# A nanobody against a cupin barrel protein

The starting design was a nanobody modelled against a Cupin 2 conserved barrel domain-containing protein from the Terrabacteria group, which it met mainly through its CDR3 loop. Every structure and outcome described here was computed, and none was measured.

Target: MAAVERFVIGDAKVWFQRLDQQVHLADVLDKGSGAQMSVGFGRYGKGERNPWKVTYDEALIITKGEFTVDGPDGPVTAHAGEVIYLRANTEVLYQAGEDTELVYVTYPHWLDATEKSAEADRLTEFHPA

Starting nanobody: QVQLQESGGGTVQPGGSLKLSCSAAPEIYSSAKSMGWFRQAPGQEREFVAGIDLKDDSAYYADSVKGRFTISRDNAMNAVYLQMNSVKAEDTAVYYCAASTRKGIVGYIGRYDYWGQGTQVTVSS

This is the structural model for those sequences.
Amino acid sequence: MAAVERFVIGDAKVWFQRLDQQVHLADVLDKGSGAQMSVGFGRYGKGERNPWKVTYDEALIITKGEFTVDGPDGPVTAHAGEVIYLRANTEVLYQAGEDTELVYVTYPHWLDATEKSAEADRLTEFHPA
Amino acid sequence: QVQLQESGGGTVQPGGSLKLSCSAAPEIYSSAKSMGWFRQAPGQEREFVAGIDLKDDSAYYADSVKGRFTISRDNAMNAVYLQMNSVKAEDTAVYYCAASTRKGIVGYIGRYDYWGQGTQVTVSS
Repeated sequence: MAAVERFVIGDAKVWFQRLDQQVHLADVLDKGSGAQMSVGFGRYGKGERNPWKVTYDEALIITKGEFTVDGPDGPVTAHAGEVIYLRANTEVLYQAGEDTELVYVTYPHWLDATEKSAEADRLTEFHPA
Repeated sequence: QVQLQESGGGTVQPGGSLKLSCSAAPEIYSSAKSMGWFRQAPGQEREFVAGIDLKDDSAYYADSVKGRFTISRDNAMNAVYLQMNSVKAEDTAVYYCAASTRKGIVGYIGRYDYWGQGTQVTVSS
């Protein structure tokens, strides 16, 4: 395992879709990689919405489009080059105002943290696409 | 004791068909939430092929096999199957059966703690 790795969105081999939406996620680093964080790419179609509760801290780096996270203090919108940070145990609505690409980074690993939480059943909303 | 056992691998011509079987030990099958097939070609990482949610029989496929492969299961036999149709050279790989007893996403490789030894599928003229 290399100490320093570079990823591009084309490195993502397996994408997971939420329900029947144009909402797709692909982890490129996770617990199995030996990393302390999950790192992945996200794609949201214009107008897509995803209600969620983070059980981990999350940074969203927007690389294309317009993305809004609507939490307890109201909506926060970011465009390419901007970052949204979510603190653990926050209920949010993810919204894409345009077709959006982003990078998500979570600590701890988002899938493991979700599995160990009251939100575990939400994992069944995702499936390979 | 063998927890998962694949069978049915072999050599097949392009355009042909092959059916893989995976028998699961009763205790694994009864507690599994999903089962699936993964494959690994030489020098490549193991990749998702097909998965089935054992609660509702929802089936999911990698894009590269959609329309050609079908996953199914037989509760009486504690088994899952992979019907491979219209096979291509790029389908050549060792095929692994896997089972997950944890809540998670069908086909997320890191959630599968039980694996078979693999069965070779070779597509050649």

Residues are numbered sequentially along each chain, without an antibody numbering scheme.

The nanobody's Ile105 lay among the target's Phe16, Trp110, Leu111, Leu123 and Phe126, and its Tyr108 hydrogen-bonded to target Asp27 and Asp30. Its Arg102, Lys103 and Arg111 faced an acidic helical stretch. Outside CDR3, framework Phe48 rested against target Pro128, and CDR2 Tyr60 against target His127 and Pro128.

Each variant carried several swaps in the nanobody and was compared with the parent, the leading design at that point.

## 1. Positions 105, 108 and 111

The swaps were isoleucine 105 to proline, tyrosine 108 to histidine and arginine 111 to tyrosine. Ile105 had occupied the target's hydrophobic patch, Tyr108 had bonded to its aspartates, and Arg111 had formed salt bridges with its Asp112 and Glu115.

The variant scored above the starting design and became the parent. Pro105 and His108 reached less of the target than their predecessors. Tyr111 kept arginine's hydrogen bond to the target's Leu111 backbone and lay against Leu111 and Glu115, while the nanobody's Arg102 took up a salt bridge with Glu115. A ring at 111 may have suited this partly nonpolar surface, though no swap was isolated.

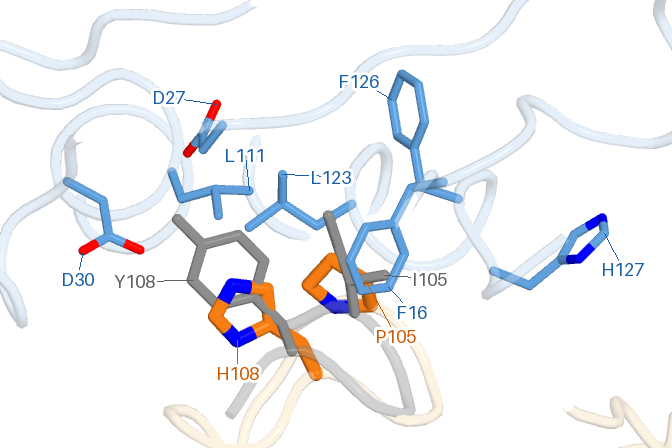
Isoleucine 105 to proline and tyrosine 108 to histidine near target Phe16, Asp27, Asp30 and Leu111, with old side chains gray, new ones orange and target residues blue. The close-ups each come from a single predicted structure, whose polar contacts are dashed; some don't hold up in repeat predictions, and the text doesn't count them.

## 2. Positions 105 and 111

Proline 105 to methionine was paired with tyrosine 111 to tryptophan. The proline had touched target Phe16, Leu111 and Phe126, and the tyrosine target Leu111 and Glu115.

This pair came out ahead in the prediction and was carried forward. Met105 reached target Trp110, and Trp111 gave up the backbone hydrogen bond but extended to target Leu123. Both larger side chains probably covered the hydrophobic surface more fully.

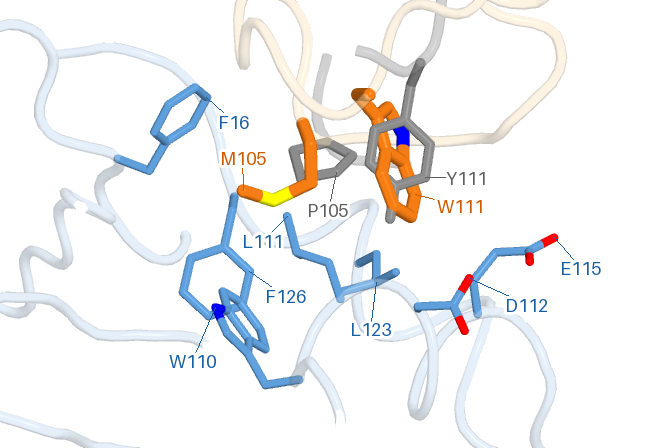
Proline 105 to methionine and tyrosine 111 to tryptophan, with target Phe16, Trp110, Leu111 and Leu123.

## 3. Positions 103, 104 and 108

This variant changed lysine 103 to threonine, glycine 104 to tyrosine and histidine 108 to valine. In the parent, Lys103 paired with target Asp121, Gly104 grazed target Leu123 and Thr124, and His108 lay against target Phe16 and Leu111 while bonding to Asp27.

It scored far below the parent, and the model could not place it reliably. Valine lacked histidine's ring and hydrogen bonding, and tyrosine may have crowded the glycine's site.

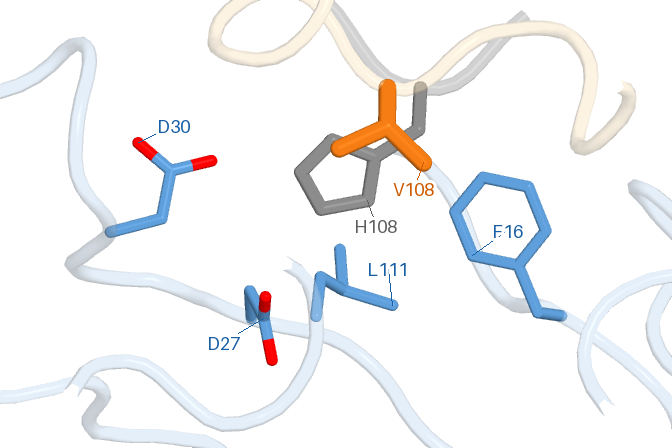
Histidine 108 to valine, with target Phe16, Asp27, Asp30 and Leu111.

## 4. Positions 105 and 111

The swaps were methionine 105 to leucine, within the hydrophobic patch, and tryptophan 111 to asparagine, where the ring had covered target Leu111, Glu115 and Leu123.

The prediction put the variant far behind. Leu105 kept methionine's partners and added target Leu123, but Asn111 made no lasting contact. Losing the large ring was therefore the likelier cause.

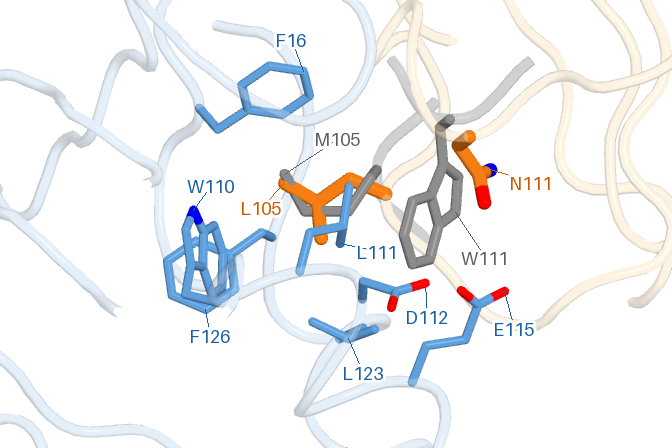
Methionine 105 to leucine and tryptophan 111 to asparagine, with target Phe16, Leu111, Glu115 and Leu123.

## 5. Positions 60, 105 and 107

Here the swaps were tyrosine 60 to arginine, methionine 105 to valine and glycine 107 to threonine. Tyr60 had rested on target His127 and Pro128, Met105 had filled the hydrophobic patch, and Gly107 had only brushed target Phe16.

The result fell far below the parent, with no dependable binding geometry. Branched threonine may have strained the loop at a site where glycine allowed flexibility.

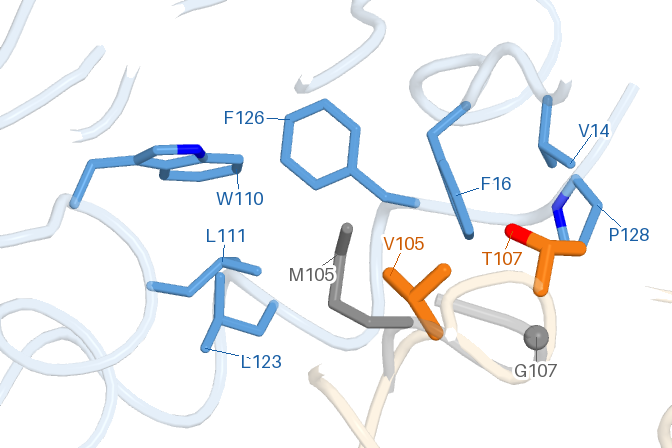
Methionine 105 to valine and glycine 107 to threonine, laid onto the parent's pose near target Phe16, Leu111 and Phe126.

## 6. Positions 60, 105 and 106

Tyrosine 60 to glycine came with methionine 105 to lysine and valine 106 to leucine. Tyr60 and Met105 had their contacts as before, and Val106 had lightly touched target Phe16 and Pro128.

This variant came out far behind in the prediction, its position on the target uncertain. Glycine removed the ring at 60, and lysine would have brought a charge into nonpolar surroundings. Either could have been costly.

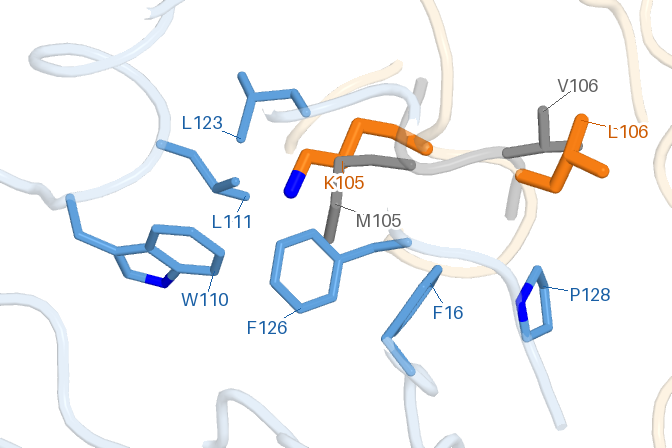
Methionine 105 to lysine and valine 106 to leucine, laid onto the parent's pose near target Phe16, Phe126 and Pro128.

## 7. Positions 60, 106 and 108

The variant combined tyrosine 60 to asparagine, valine 106 to isoleucine and histidine 108 to glutamate. The old residues had respectively leaned on target His127 and Pro128, skimmed Phe16 and Pro128, and bonded to Asp27.

It scored far below the parent and gave no trustworthy complex. Repulsion between glutamate and the target's Asp27 and Asp30 was one plausible reason.

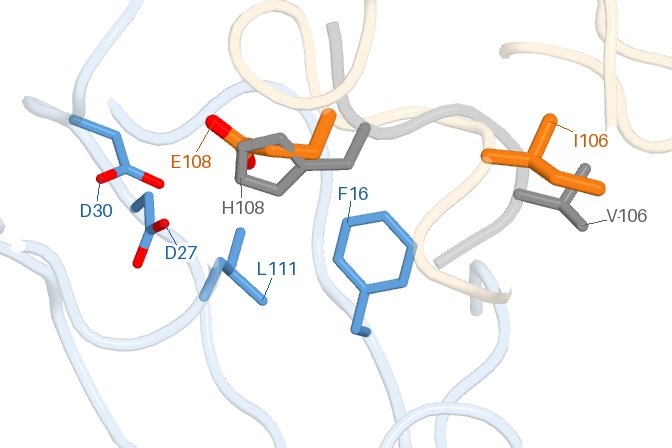
Histidine 108 to glutamate and valine 106 to isoleucine, with target Phe16, Asp27, Asp30 and Leu111.

## 8. Positions 60, 110 and 111

The swaps were tyrosine 60 to tryptophan, glycine 110 to glutamate and tryptophan 111 to tyrosine. Tyr60 had met target His127 and Pro128, Gly110 had grazed target Asp30, and Trp111 had covered target Leu111, Glu115 and Leu123.

In the prediction, the parent stayed far ahead. Both new rings kept the old partners, and Glu110 touched target Lys31 and bonded to the Gly32 backbone, although the nanobody's Met105 lost touch with target Leu111. These contacts did not explain so large a drop, but an acid near target Asp30 may have contributed.

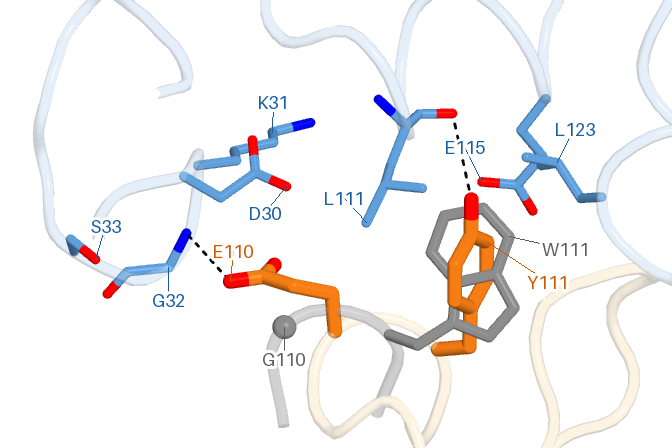
Tryptophan 111 to tyrosine and glycine 110 to glutamate, with target Asp30, Lys31, Gly32 and Leu111.

## 9. Positions 60, 105 and 111

Tyrosine 60 to histidine, methionine 105 to leucine and tryptophan 111 to valine were tried together. The old side chains had lain against target Pro128, the Phe16 patch and the Leu111 helix, respectively.

The combination scored far below the parent and could not be positioned with confidence. As in variant 4, a small residue at 111 probably left the helical surface uncovered, though Leu105 was also common to both.

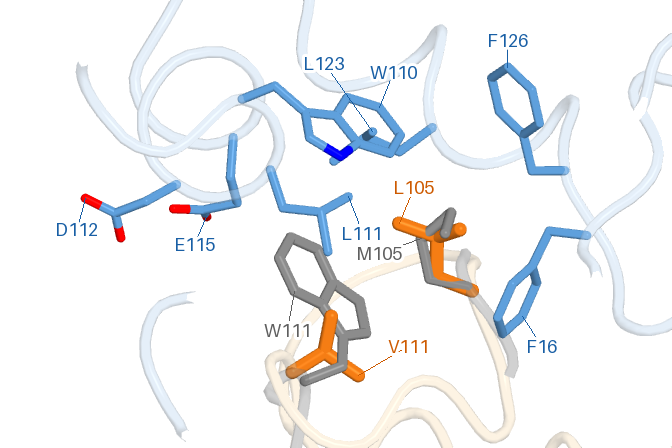
Methionine 105 to leucine and tryptophan 111 to valine, with target Phe16, Leu111, Glu115 and Leu123.

## 10. Positions 60, 106 and 107

This variant changed tyrosine 60 to leucine, valine 106 to isoleucine and glycine 107 to serine. Only Tyr60 had made substantial contact, with target His127 and Pro128, while the other two had skirted target Phe16.

The design came out far behind, with no reliable predicted arrangement. Leucine may have been a poor substitute for a flat ring, or the loop may have had little room at 106 and 107.

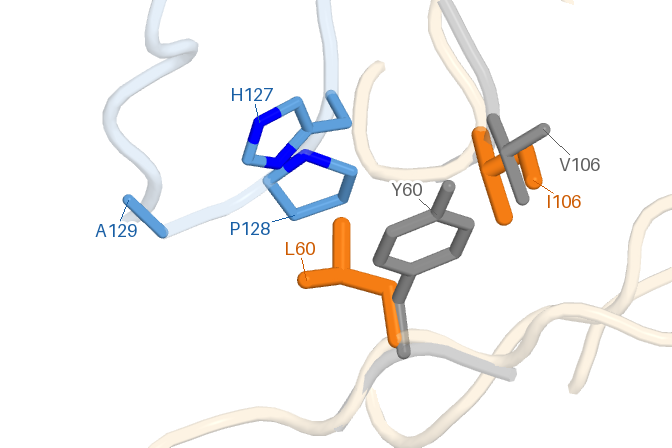
Tyrosine 60 to leucine and valine 106 to isoleucine, laid onto the parent's pose near target His127, Pro128 and Ala129.

## 11. Positions 105, 108 and 111

The swaps were methionine 105 to phenylalanine, histidine 108 to tyrosine and tryptophan 111 to arginine. Met105 had sat in the hydrophobic patch, His108 had bonded to target Asp27, and Trp111 had covered target Leu111 and Leu123.

The variant scored below the parent. Phe105 added target Leu123 and a backbone hydrogen bond with Phe126, and Tyr108 bonded to target Asp30. Arg111 made only a salt bridge with target Glu115, which probably did not repay the loss of tryptophan's nonpolar contact.

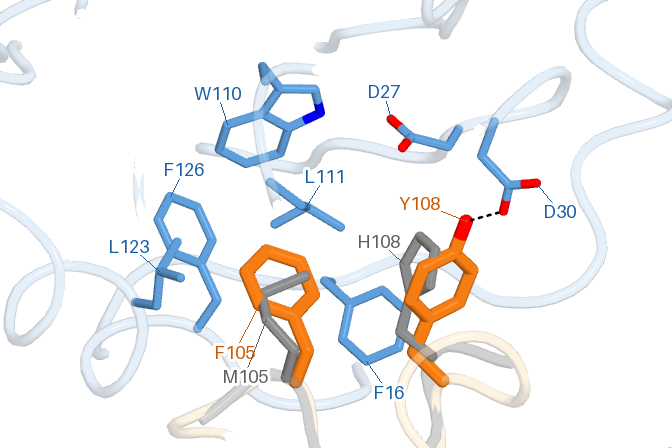
Methionine 105 to phenylalanine and histidine 108 to tyrosine, with target Phe16, Asp30, Leu123 and Phe126.

## 12. Positions 103, 104 and 108

Lysine 103 to leucine accompanied glycine 104 to aspartate and histidine 108 to aspartate. Lys103 had paired with target Asp121, Gly104 had brushed target Leu123 and Thr124, and His108 had bonded to target Asp27.

The prediction left this variant far behind and its placement unresolved. Removing a positive charge and adding two negative ones likely clashed with the acidic target surface.

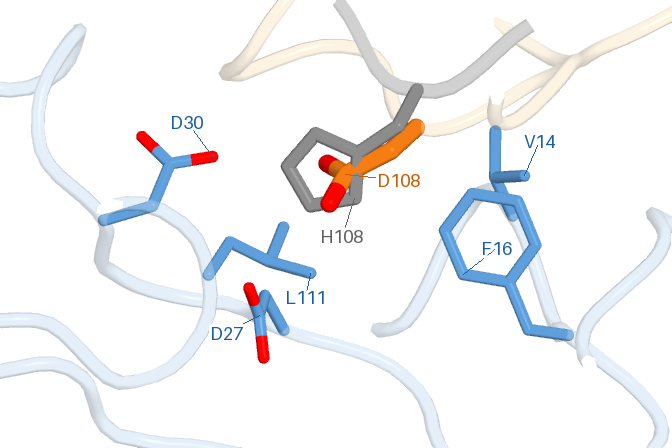
Histidine 108 to aspartate, with target Phe16, Asp27, Asp30 and Leu111.

## 13. Positions 102, 103 and 110

The variant carried arginine 102 to isoleucine, lysine 103 to tyrosine and glycine 110 to tyrosine. These residues had respectively touched target Glu115, paired with Asp121 and grazed Asp30.

It scored far below the parent, and no convincing complex emerged. Losing both positive charges beside the acidic helices may have mattered, as may the added bulk at 110.

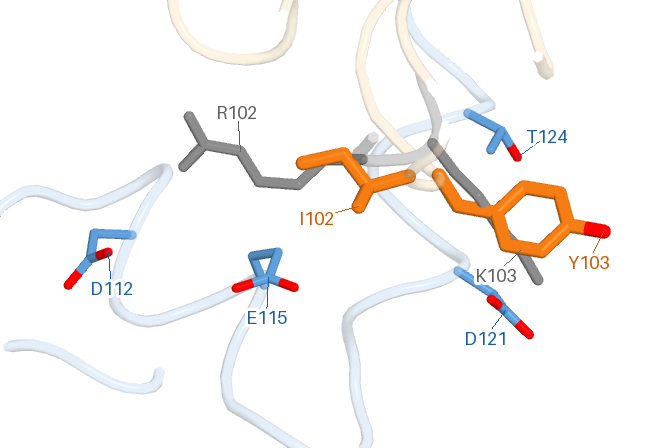
Lysine 103 to tyrosine and arginine 102 to isoleucine, with target Asp112, Glu115, Asp121 and Thr124.

## 14. Positions 57, 103 and 108

The swaps were aspartate 57 to glycine, lysine 103 to proline and histidine 108 to tyrosine. Asp57, in CDR2, had no consistent target partner. Lys103 had met target Asp121 and Thr124, and His108 target Phe16, Asp27 and Leu111.

This variant came out ahead in the prediction and became the parent. Gly57 made no steady contact either. Pro103 nestled against target Glu115, Ala120 and Leu123, and Tyr108 bonded to Asp30 while staying against Phe16 and Leu111. The nanobody's Arg102 regained its salt bridge with target Glu115, and Met105 gained a backbone hydrogen bond with target Phe126 while leaving Trp110. Proline may have stiffened the loop in a suitable shape, but the credit could not be divided among the swaps.

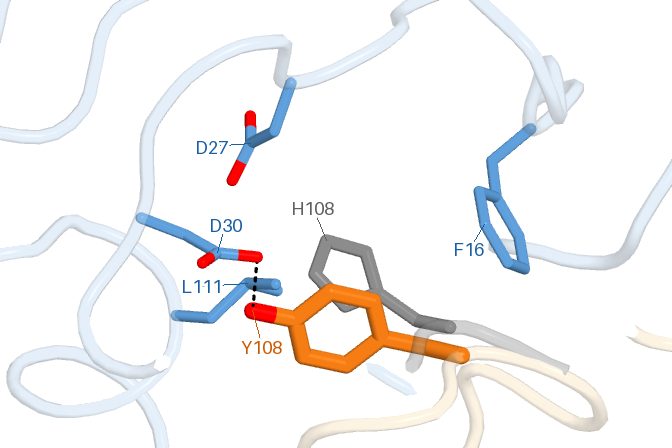
Histidine 108 to tyrosine, with target Phe16, Asp27, Asp30 and Leu111.

## 15. Positions 60 and 108

Tyrosine 60 to glutamine was paired with tyrosine 108 to arginine. The first ring had rested on target His127 and Pro128, and the second had covered target Phe16 and Leu111 while bonding to Asp30.

The pair scored far below the parent, and its binding mode was uncertain. Arginine's charge might have suited the nearby aspartates, but apparently could not offset the loss of two aromatic rings.

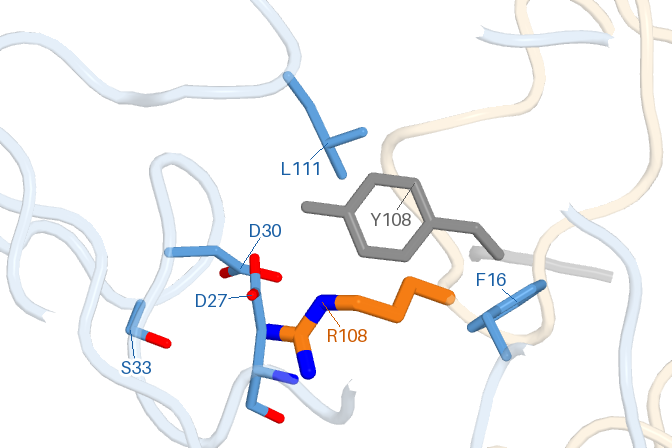
Tyrosine 108 to arginine, laid onto the parent's pose near target Phe16, Asp27, Asp30 and Leu111.

## What the target favored

Variant 14 was the best design and scored far above the start, with a confidently predicted interface. It differed from the start by Gly57, Pro103, Met105 and Trp111, and position 108 had returned to tyrosine.

Final nanobody: QVQLQESGGGTVQPGGSLKLSCSAAPEIYSSAKSMGWFRQAPGQEREFVAGIDLKDGSAYYADSVKGRFTISRDNAMNAVYLQMNSVKAEDTAVYYCAASTRPGMVGYIGWYDYWGQGTQVTVSS

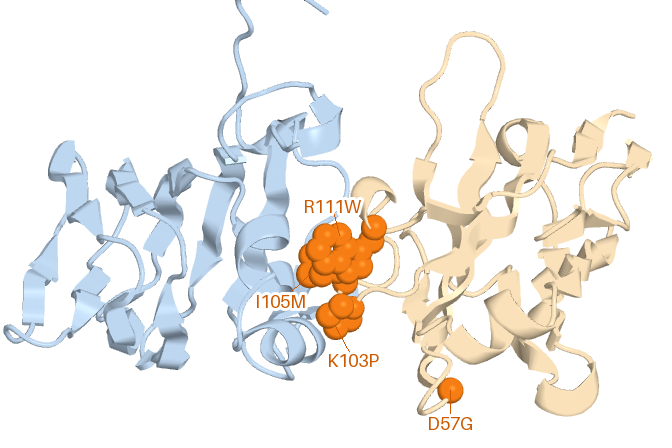
The final complex, with the target pale blue, the nanobody pale orange and side chains that differ from the start as orange spheres.

The predictions favored a CDR3 that covered the target's Phe16, Leu111, Leu123 and Phe126. That meant a nonpolar side chain such as methionine at nanobody position 105, a large aromatic ring at 111, and a hydrogen-bonding ring at 108 beside target Asp27 and Asp30. Proline suited 103, and Arg102 supplied salt bridges to target Asp112 and Glu115. At the edge, the nanobody's Tyr60 and Phe48 rested on target Pro128, and its framework Lys66 bonded to the target's Ala129 backbone.

The predictions disfavored acids at nanobody positions 104, 108 and 110, lysine at 105, and small side chains at 111. Every variant that replaced Tyr60, Val106 or the glycines at 104, 107 and 110 also fell far behind. Because each carried other swaps, these are cautions about combinations, and the cost of any single change remained uncertain.